# Minibinder mutations against a colicin D immunity protein domain-containing protein

The target was a colicin D immunity protein domain-containing protein from a Gammaproteobacteria bacterium.

Target sequence: MITINLRESLIDLLRIIASVDEQLNYEKRVPIENVLDELICGWFDDLYNPNTTLFETAFNSQERRELDRFNYFFEKYVESIPDSPKLIDLQTSDEWKKIQSLANDTINKCGWDE

Starting binder: GEEEIERKIEKYKAAARLGAVVLESDDPEYRRIAGGAIIGVLRVLLPYFQEQLKKPLSKEMRRRVRYTVNKIKILIAELQQ

Predicted starting complex, target first:
Amino acid sequence: MITINLRESLIDLLRIIASVDEQLNYEKRVPIENVLDELICGWFDDLYNPNTTLFETAFNSQERRELDRFNYFFEKYVESIPDSPKLIDLQTSDEWKKIQSLANDTINKCGWDE
Amino acid sequence: GEEEIERKIEKYKAAARLGAVVLESDDPEYRRIAGGAIIGVLRVLLPYFQEQLKKPLSKEMRRRVRYTVNKIKILIAELQQ
Repeated sequence: MITINLRESLIDLLRIIASVDEQLNYEKRVPIENVLDELICGWFDDLYNPNTTLFETAFNSQERRELDRFNYFFEKYVESIPDSPKLIDLQTSDEWKKIQSLANDTINKCGWDE
Repeated sequence: GEEEIERKIEKYKAAARLGAVVLESDDPEYRRIAGGAIIGVLRVLLPYFQEQLKKPLSKEMRRRVRYTVNKIKILIAELQQ
């Protein structure tokens, strides 16, 4: 839960959100909990704190605008996702597919391609 | 209700920040003593959150509590190494 490098951790989380294969790999590494819970709470509770000095040091103004845009839509679409779906059910969700697409778009616009 | 759960989540987060400090220490006696104290707090919080999952919760809060339970289990395991 505790992260040492905010920039690296947030970008890594975003890459997992953007990729079916990365979500499947993440599931193998997380021994107990639902992947959706980890991605949503990792973002909203732990990593996306835009009004902190740490966040403003970690990301430049363009990157922060793109992350803010992603956060707005992530929050909006997550409301429509059923509580705690299995990963395979999540990956067939139209709302999750939109979130995945938005995450990928954010990665591309910020130059965070793997 | 959920206000109390929120306060307990904040208590977990405070303990987790202290746990991170303990895990970074090279002093084995400090790790043993401070780690033990943190584990004690986490072991009180864990069953509280597990009990909340048996009750009606908003979708958002249920997700957060499940997440917190998982993180507590991981942190206890790390502090015991």

All structures and binding effects described here were predicted by computation, and none was measured.

## Trial 1: K13E

K13E came out behind the template, initially the starting binder, in the prediction. K13, on binder helix 1, had only grazed target D45, and the mutant could not be placed confidently on the target. Putting a carboxylate beside an aspartate may have introduced repulsion.

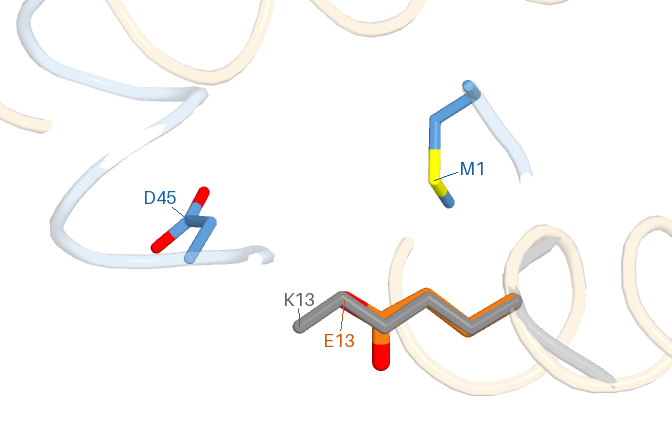
K13E overlaid on the template's pose near target M1 and D45, with the old side chain gray, the new one orange and target residues blue. Each close-up shows one of several predicted models, with close polar atoms joined by dashes; the description keeps to bonds found in a majority of the models.

## Trial 2: K59E/R63V/K71Y

K59E/R63V/K71Y finished behind in the prediction, with no reliable binding mode. On binder helix 3, K59 had hydrogen-bonded to the target backbone at E79 and I81. R63 had lain against target D37, I40 and C41 and formed a salt bridge with D37, while K71 had paired with target E38. Stripping positive charge from this face probably hurt, though no mutation was isolated.

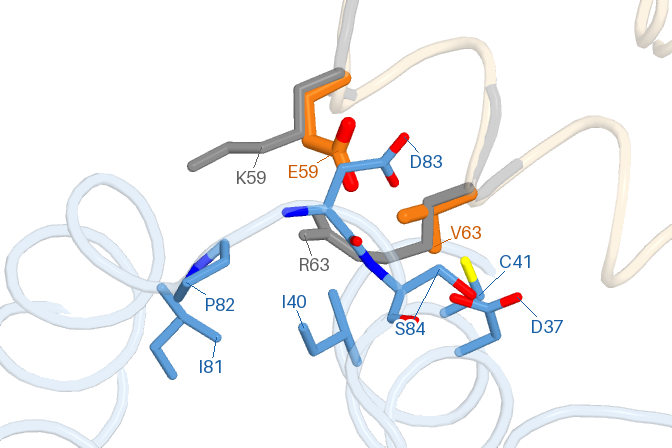
R63V and K59E overlaid on the template's pose near target D37, C41, I81 and D83.

## Trial 3: R17E

The prediction put R17E behind the template. R17, on helix 1, had no persistent target contact, so the contacts did not explain why the mutant's placement became uncertain. Charge reversal near an acidic target may have been unfavorable even at a distance.

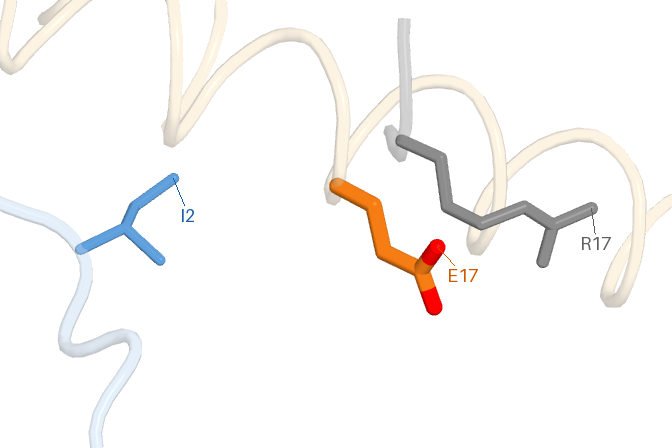
R17E near target I2.

## Trial 4: R63H/Y67W/K73F

R63H/Y67W/K73F came out behind in the prediction and lacked a dependable pose. Y67, on helix 3, had rested on target E38, C41 and D46 and hydrogen-bonded to D46, whereas K73 had no lasting contact. Tryptophan lacks tyrosine's hydroxyl, and the shorter, mostly neutral histidine is a poor substitute for R63 opposite target D37. Either could have contributed.

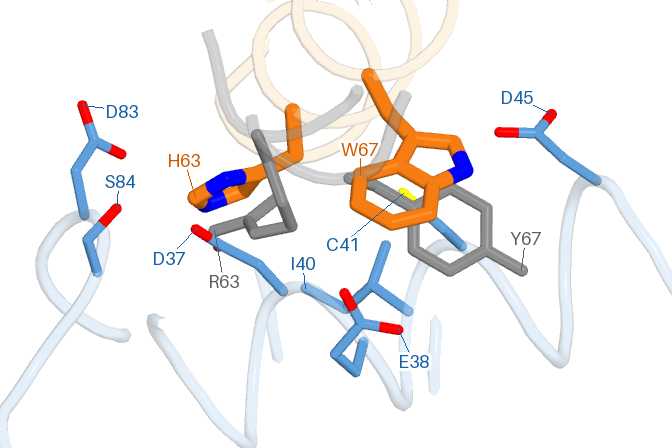
Y67W and R63H near target D37, E38, I40 and C41.

## Trial 5: V65A

V65A came out ahead in the prediction and became the template. Neither residue at this helix 3 position held a target contact, so the interface offered no explanation. Alanine favors helices more than valine does and may have steadied this one.

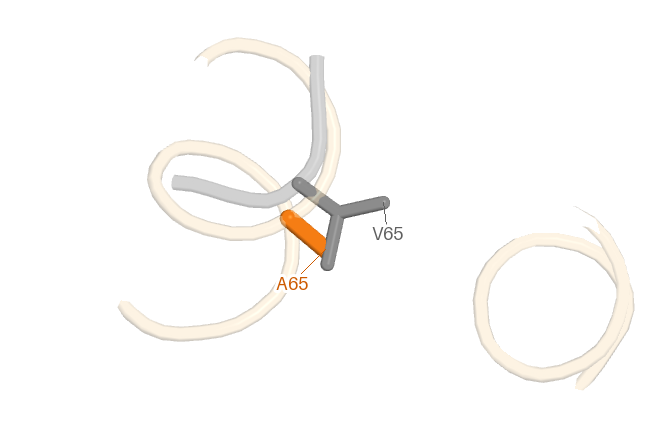
V65A, with no target residue close enough to draw.

## Trial 6: K71R

K71R moved ahead in the prediction and was carried forward. Arginine kept the lysine's salt bridge to target E38 and also leaned against target M1, while binder Y67 gained a hydrogen bond to the M1 backbone. The longer side chain and broad guanidinium group seemed to engage the target's N-terminus without giving up the charge pair.

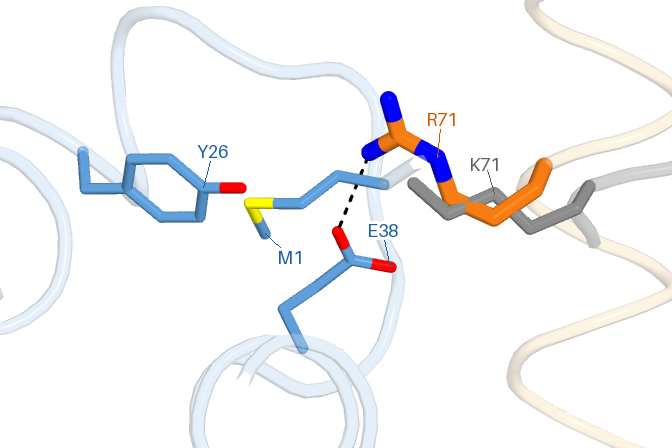
K71R among target M1, Y26 and E38.

## Trial 7: R66N

R66N fell far behind in the prediction. R66, on helix 3, had formed salt bridges with target D37 and D83 and a hydrogen bond with S84. Asparagine, short and neutral, kept none of these. Binder N70 gained a hydrogen bond to target E38, but binder K13 lost its packing on target D45 and binder R63 its bridge to target D83, suggesting that R66 helped seat the wider interface.

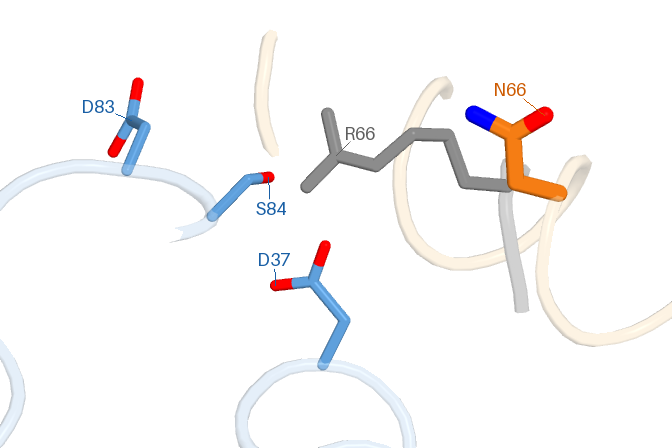
R66N near target D37, D83 and S84.

## Trial 8: A20V/K59Y/R66Y

With A20V/K59Y/R66Y, the design came out far behind in the prediction and had no trustworthy placement. A20, on helix 1, had just brushed target I4, and K59 had contacted target D83 and the I81 backbone. Tyrosine could not supply R66's salt bridges, a plausible cause given R66N, although the other mutations may have added to the loss.

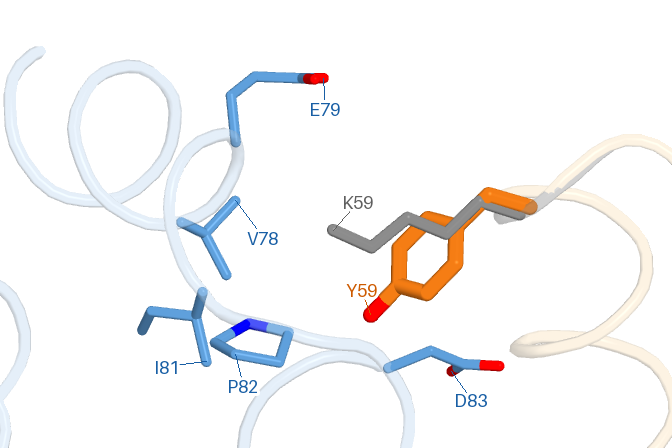
K59Y overlaid on the template's pose near target E79, I81 and D83.

## Trial 9: E24A/K59H/R63E

E24A/K59H/R63E landed far behind in the prediction, with its pose unresolved. Binder E24, on helix 1, had lain against target I4, and K59 against target D83. R63E put negative charge where arginine had bridged target D37 and D83. Repulsion there was a likely factor but could not be separated from the other changes.

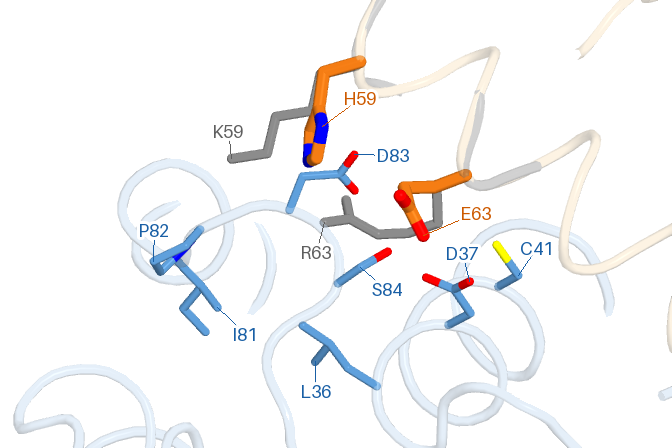
R63E and K59H overlaid on the template's pose near target D37, C41, I81 and D83.

## Trial 10: A37R/N70T/R71K

The prediction placed A37R/N70T/R71K far behind, without a convincing complex. Binder A37, on helix 2, had no regular target contact, and N70, on helix 3, only skimmed target E33 and E38. R71K undid the mutation that had reached target M1. Earlier designs had docked with lysine there, so A37R or N70T probably contributed.

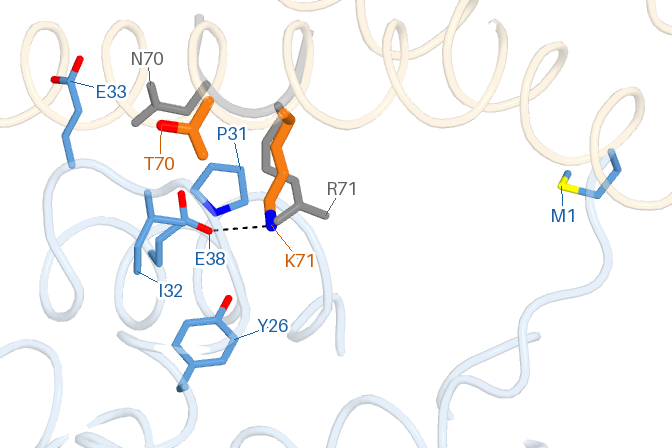
R71K and N70T near target M1, I32, E33 and E38.

## Trial 11: R63A/R64Y/N70Y

R63A/R64Y/N70Y came out far behind in the prediction and could not be positioned with confidence. R64, on helix 3, had packed against target D45 and formed a salt bridge with it. Replacing it along with R63 removed charges facing target D37, D45 and D83, while tyrosine at 70 added bulk near target E38. Their separate effects remained unknown.

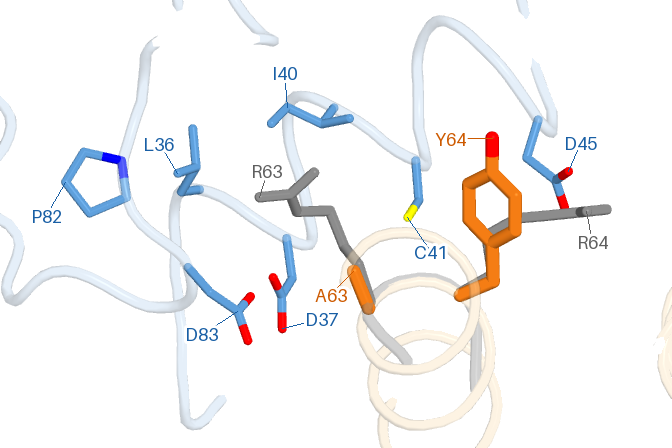
R63A and R64Y overlaid on the template's pose near target D37, C41, D45 and D83.

## Trial 12: R17V/R64K/I74Y

R17V/R64K/I74Y also ended far behind in the prediction, with an uncertain binding mode. In this template, R17 rested on target I2, and I74, on helix 3, lightly touched target V30, P31 and I32. Lysine preserved R64's charge opposite target D45, so shape may have mattered at any of the mutated sites.

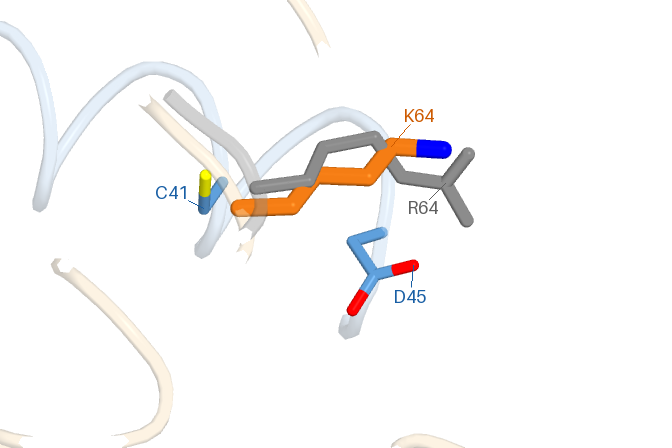
R64K near target C41 and D45.

## Trial 13: A20S

A20S dropped far behind in the prediction and left no credible pose. The alanine's faint contact with target I4 did little to explain so large an effect. A polar hydroxyl may have suited this nonpolar neighbor poorly, or serine may have weakened helix 1.

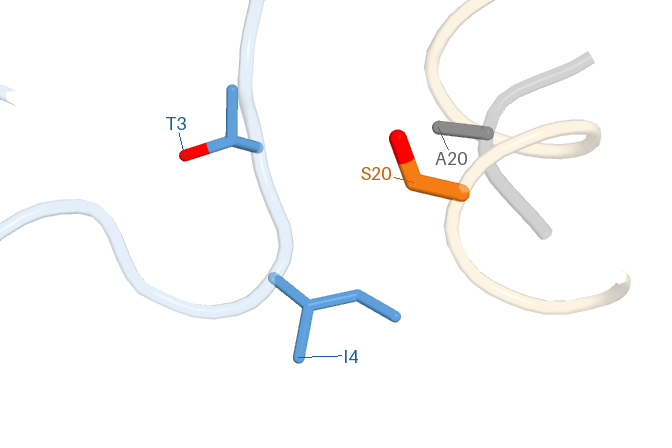
A20S near target T3 and I4.

## Trial 14: R66K

R66K came out behind in the prediction. Lysine lost the salt bridges to target D37 and D83 and merely grazed E33 and S84. Binder K59 picked up a bridge to target D83 but gave up its hydrogen bond to the I81 backbone. The setback was smaller than with asparagine, suggesting that charge helped but that arginine's reach and forked tip mattered too.

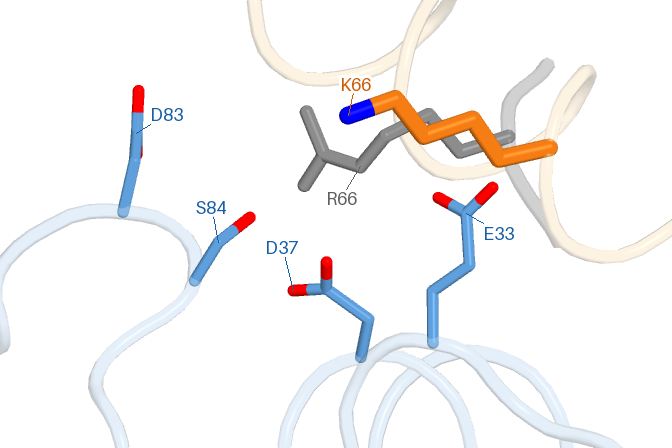
R66K near target E33, D37, D83 and S84.

## Trial 15: K11R/E60K/N70A

K11R/E60K/N70A came out ahead in the prediction and became the template. Positions 11, on helix 1, and 60, on helix 3, made no sustained target contact before or after. A70 brushed target I32 and E38, where asparagine had brushed E33 and E38, and binder K59 lost its hydrogen bond to the target's I81 backbone. These contacts did not explain the gain. Added positive charge or alanine's helix preference may have helped, but no mutation could be credited alone.

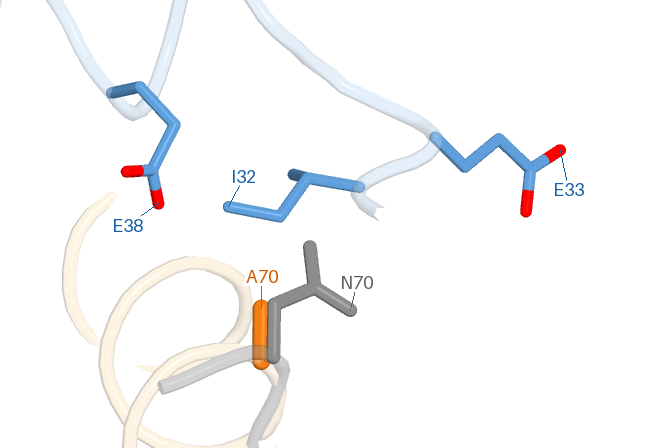
N70A near target I32, E33 and E38.

## Trial 16: Y67M

Y67M fell far behind in the prediction. Tyrosine had covered target D37, E38, C41, G42 and D46 and hydrogen-bonded to D46 and the M1 backbone. Methionine kept only the packing on D37 and C41. Binder A16 and R17 also came away from target I2, and binder R63 from target C41. New links from binder K59 to the target's I81 backbone and binder R71 to target D46 did not compensate. The site appeared to suit a broad ring with a polar tip.

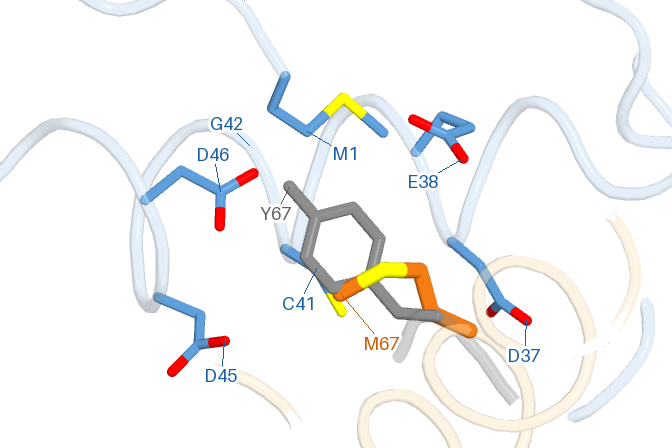
Y67M among target M1, D37, E38, C41, G42 and D46.

## Trial 17: K13Y/R66G/A70L

For K13Y/R66G/A70L, the prediction came out far behind, with no settled pose. K13 had lain against target D45 and hydrogen-bonded to its backbone. Glycine removed the R66 side chain that paired with target D37 and D83 and may have loosened helix 3, while leucine added bulk near target I32 and E38. Blame could not be apportioned.

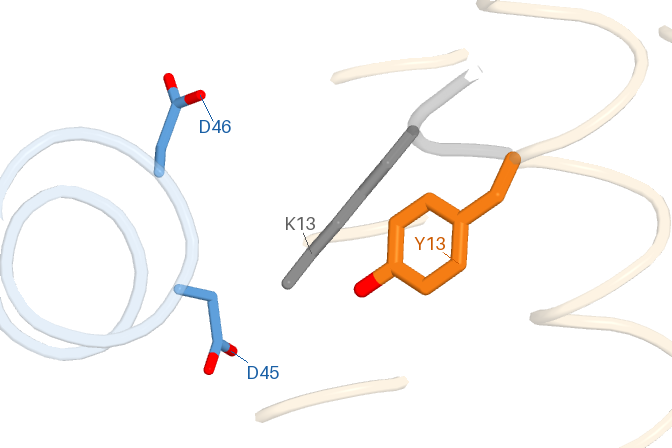
K13Y near target D45 and D46.

## Trial 18: K13N/R66L/Y67L

K13N/R66L/Y67L came out far behind in the prediction and gave no reliable complex. Asparagine shortened the side chain facing target D45. The leucines could reproduce neither R66's salt bridges nor Y67's hydrogen bonds, consistent with the single mutations at those positions.

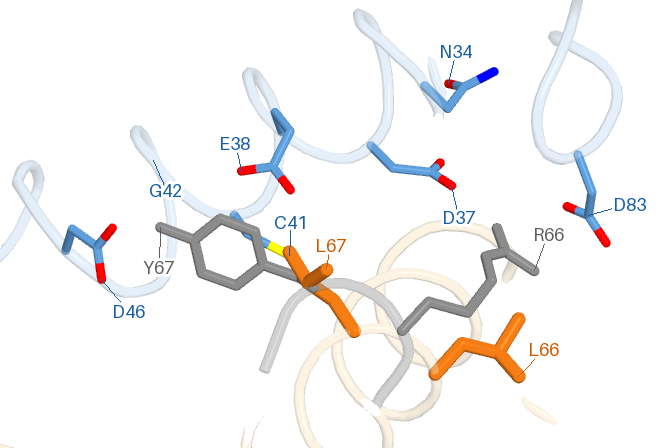
Y67L and R66L near target D37, E38, C41, D46 and D83.

## The best design

The design from trial 15 was the best overall, carrying K11R/E60K/V65A/N70A/K71R. It came out far ahead of the start in the prediction, with a confidently modelled interface.

Final binder: GEEEIERKIERYKAAARLGAVVLESDDPEYRRIAGGAIIGVLRVLLPYFQEQLKKPLSKKMRRRARYTVARIKILIAELQQ

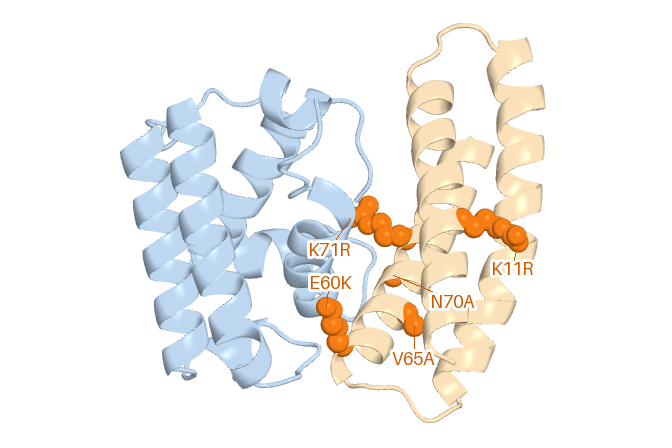
The final complex, with the target pale blue, the binder pale orange and side chains that differ from the start as orange spheres.

## What the target wanted from a binder

The predictions favored an arginine-rich helix 3 facing the target's acidic surface. Single mutations supported arginine at 66, paired with target D37 and D83, and at 71, against target E38 and M1. Both beat lysine. They also supported tyrosine at 67, lying over target C41 and G42 and hydrogen-bonding to D46 and the M1 backbone.

Binder R63, facing target D37, I40, C41 and D83, and binder R64, facing target D45, completed the charged core, though both were changed only in combinations. At the edges, binder K13 met target D45, binder A16 and R17 met target I2, binder K59 met target D83, and binder I74 met target P31 and I32.

Alanine was preferred to valine at binder position 65 and to serine at 20, and was compatible with position 70. The predictions disfavored glutamate at 13 or 17, loss of the helix 3 arginines, and an aliphatic side chain in place of Y67.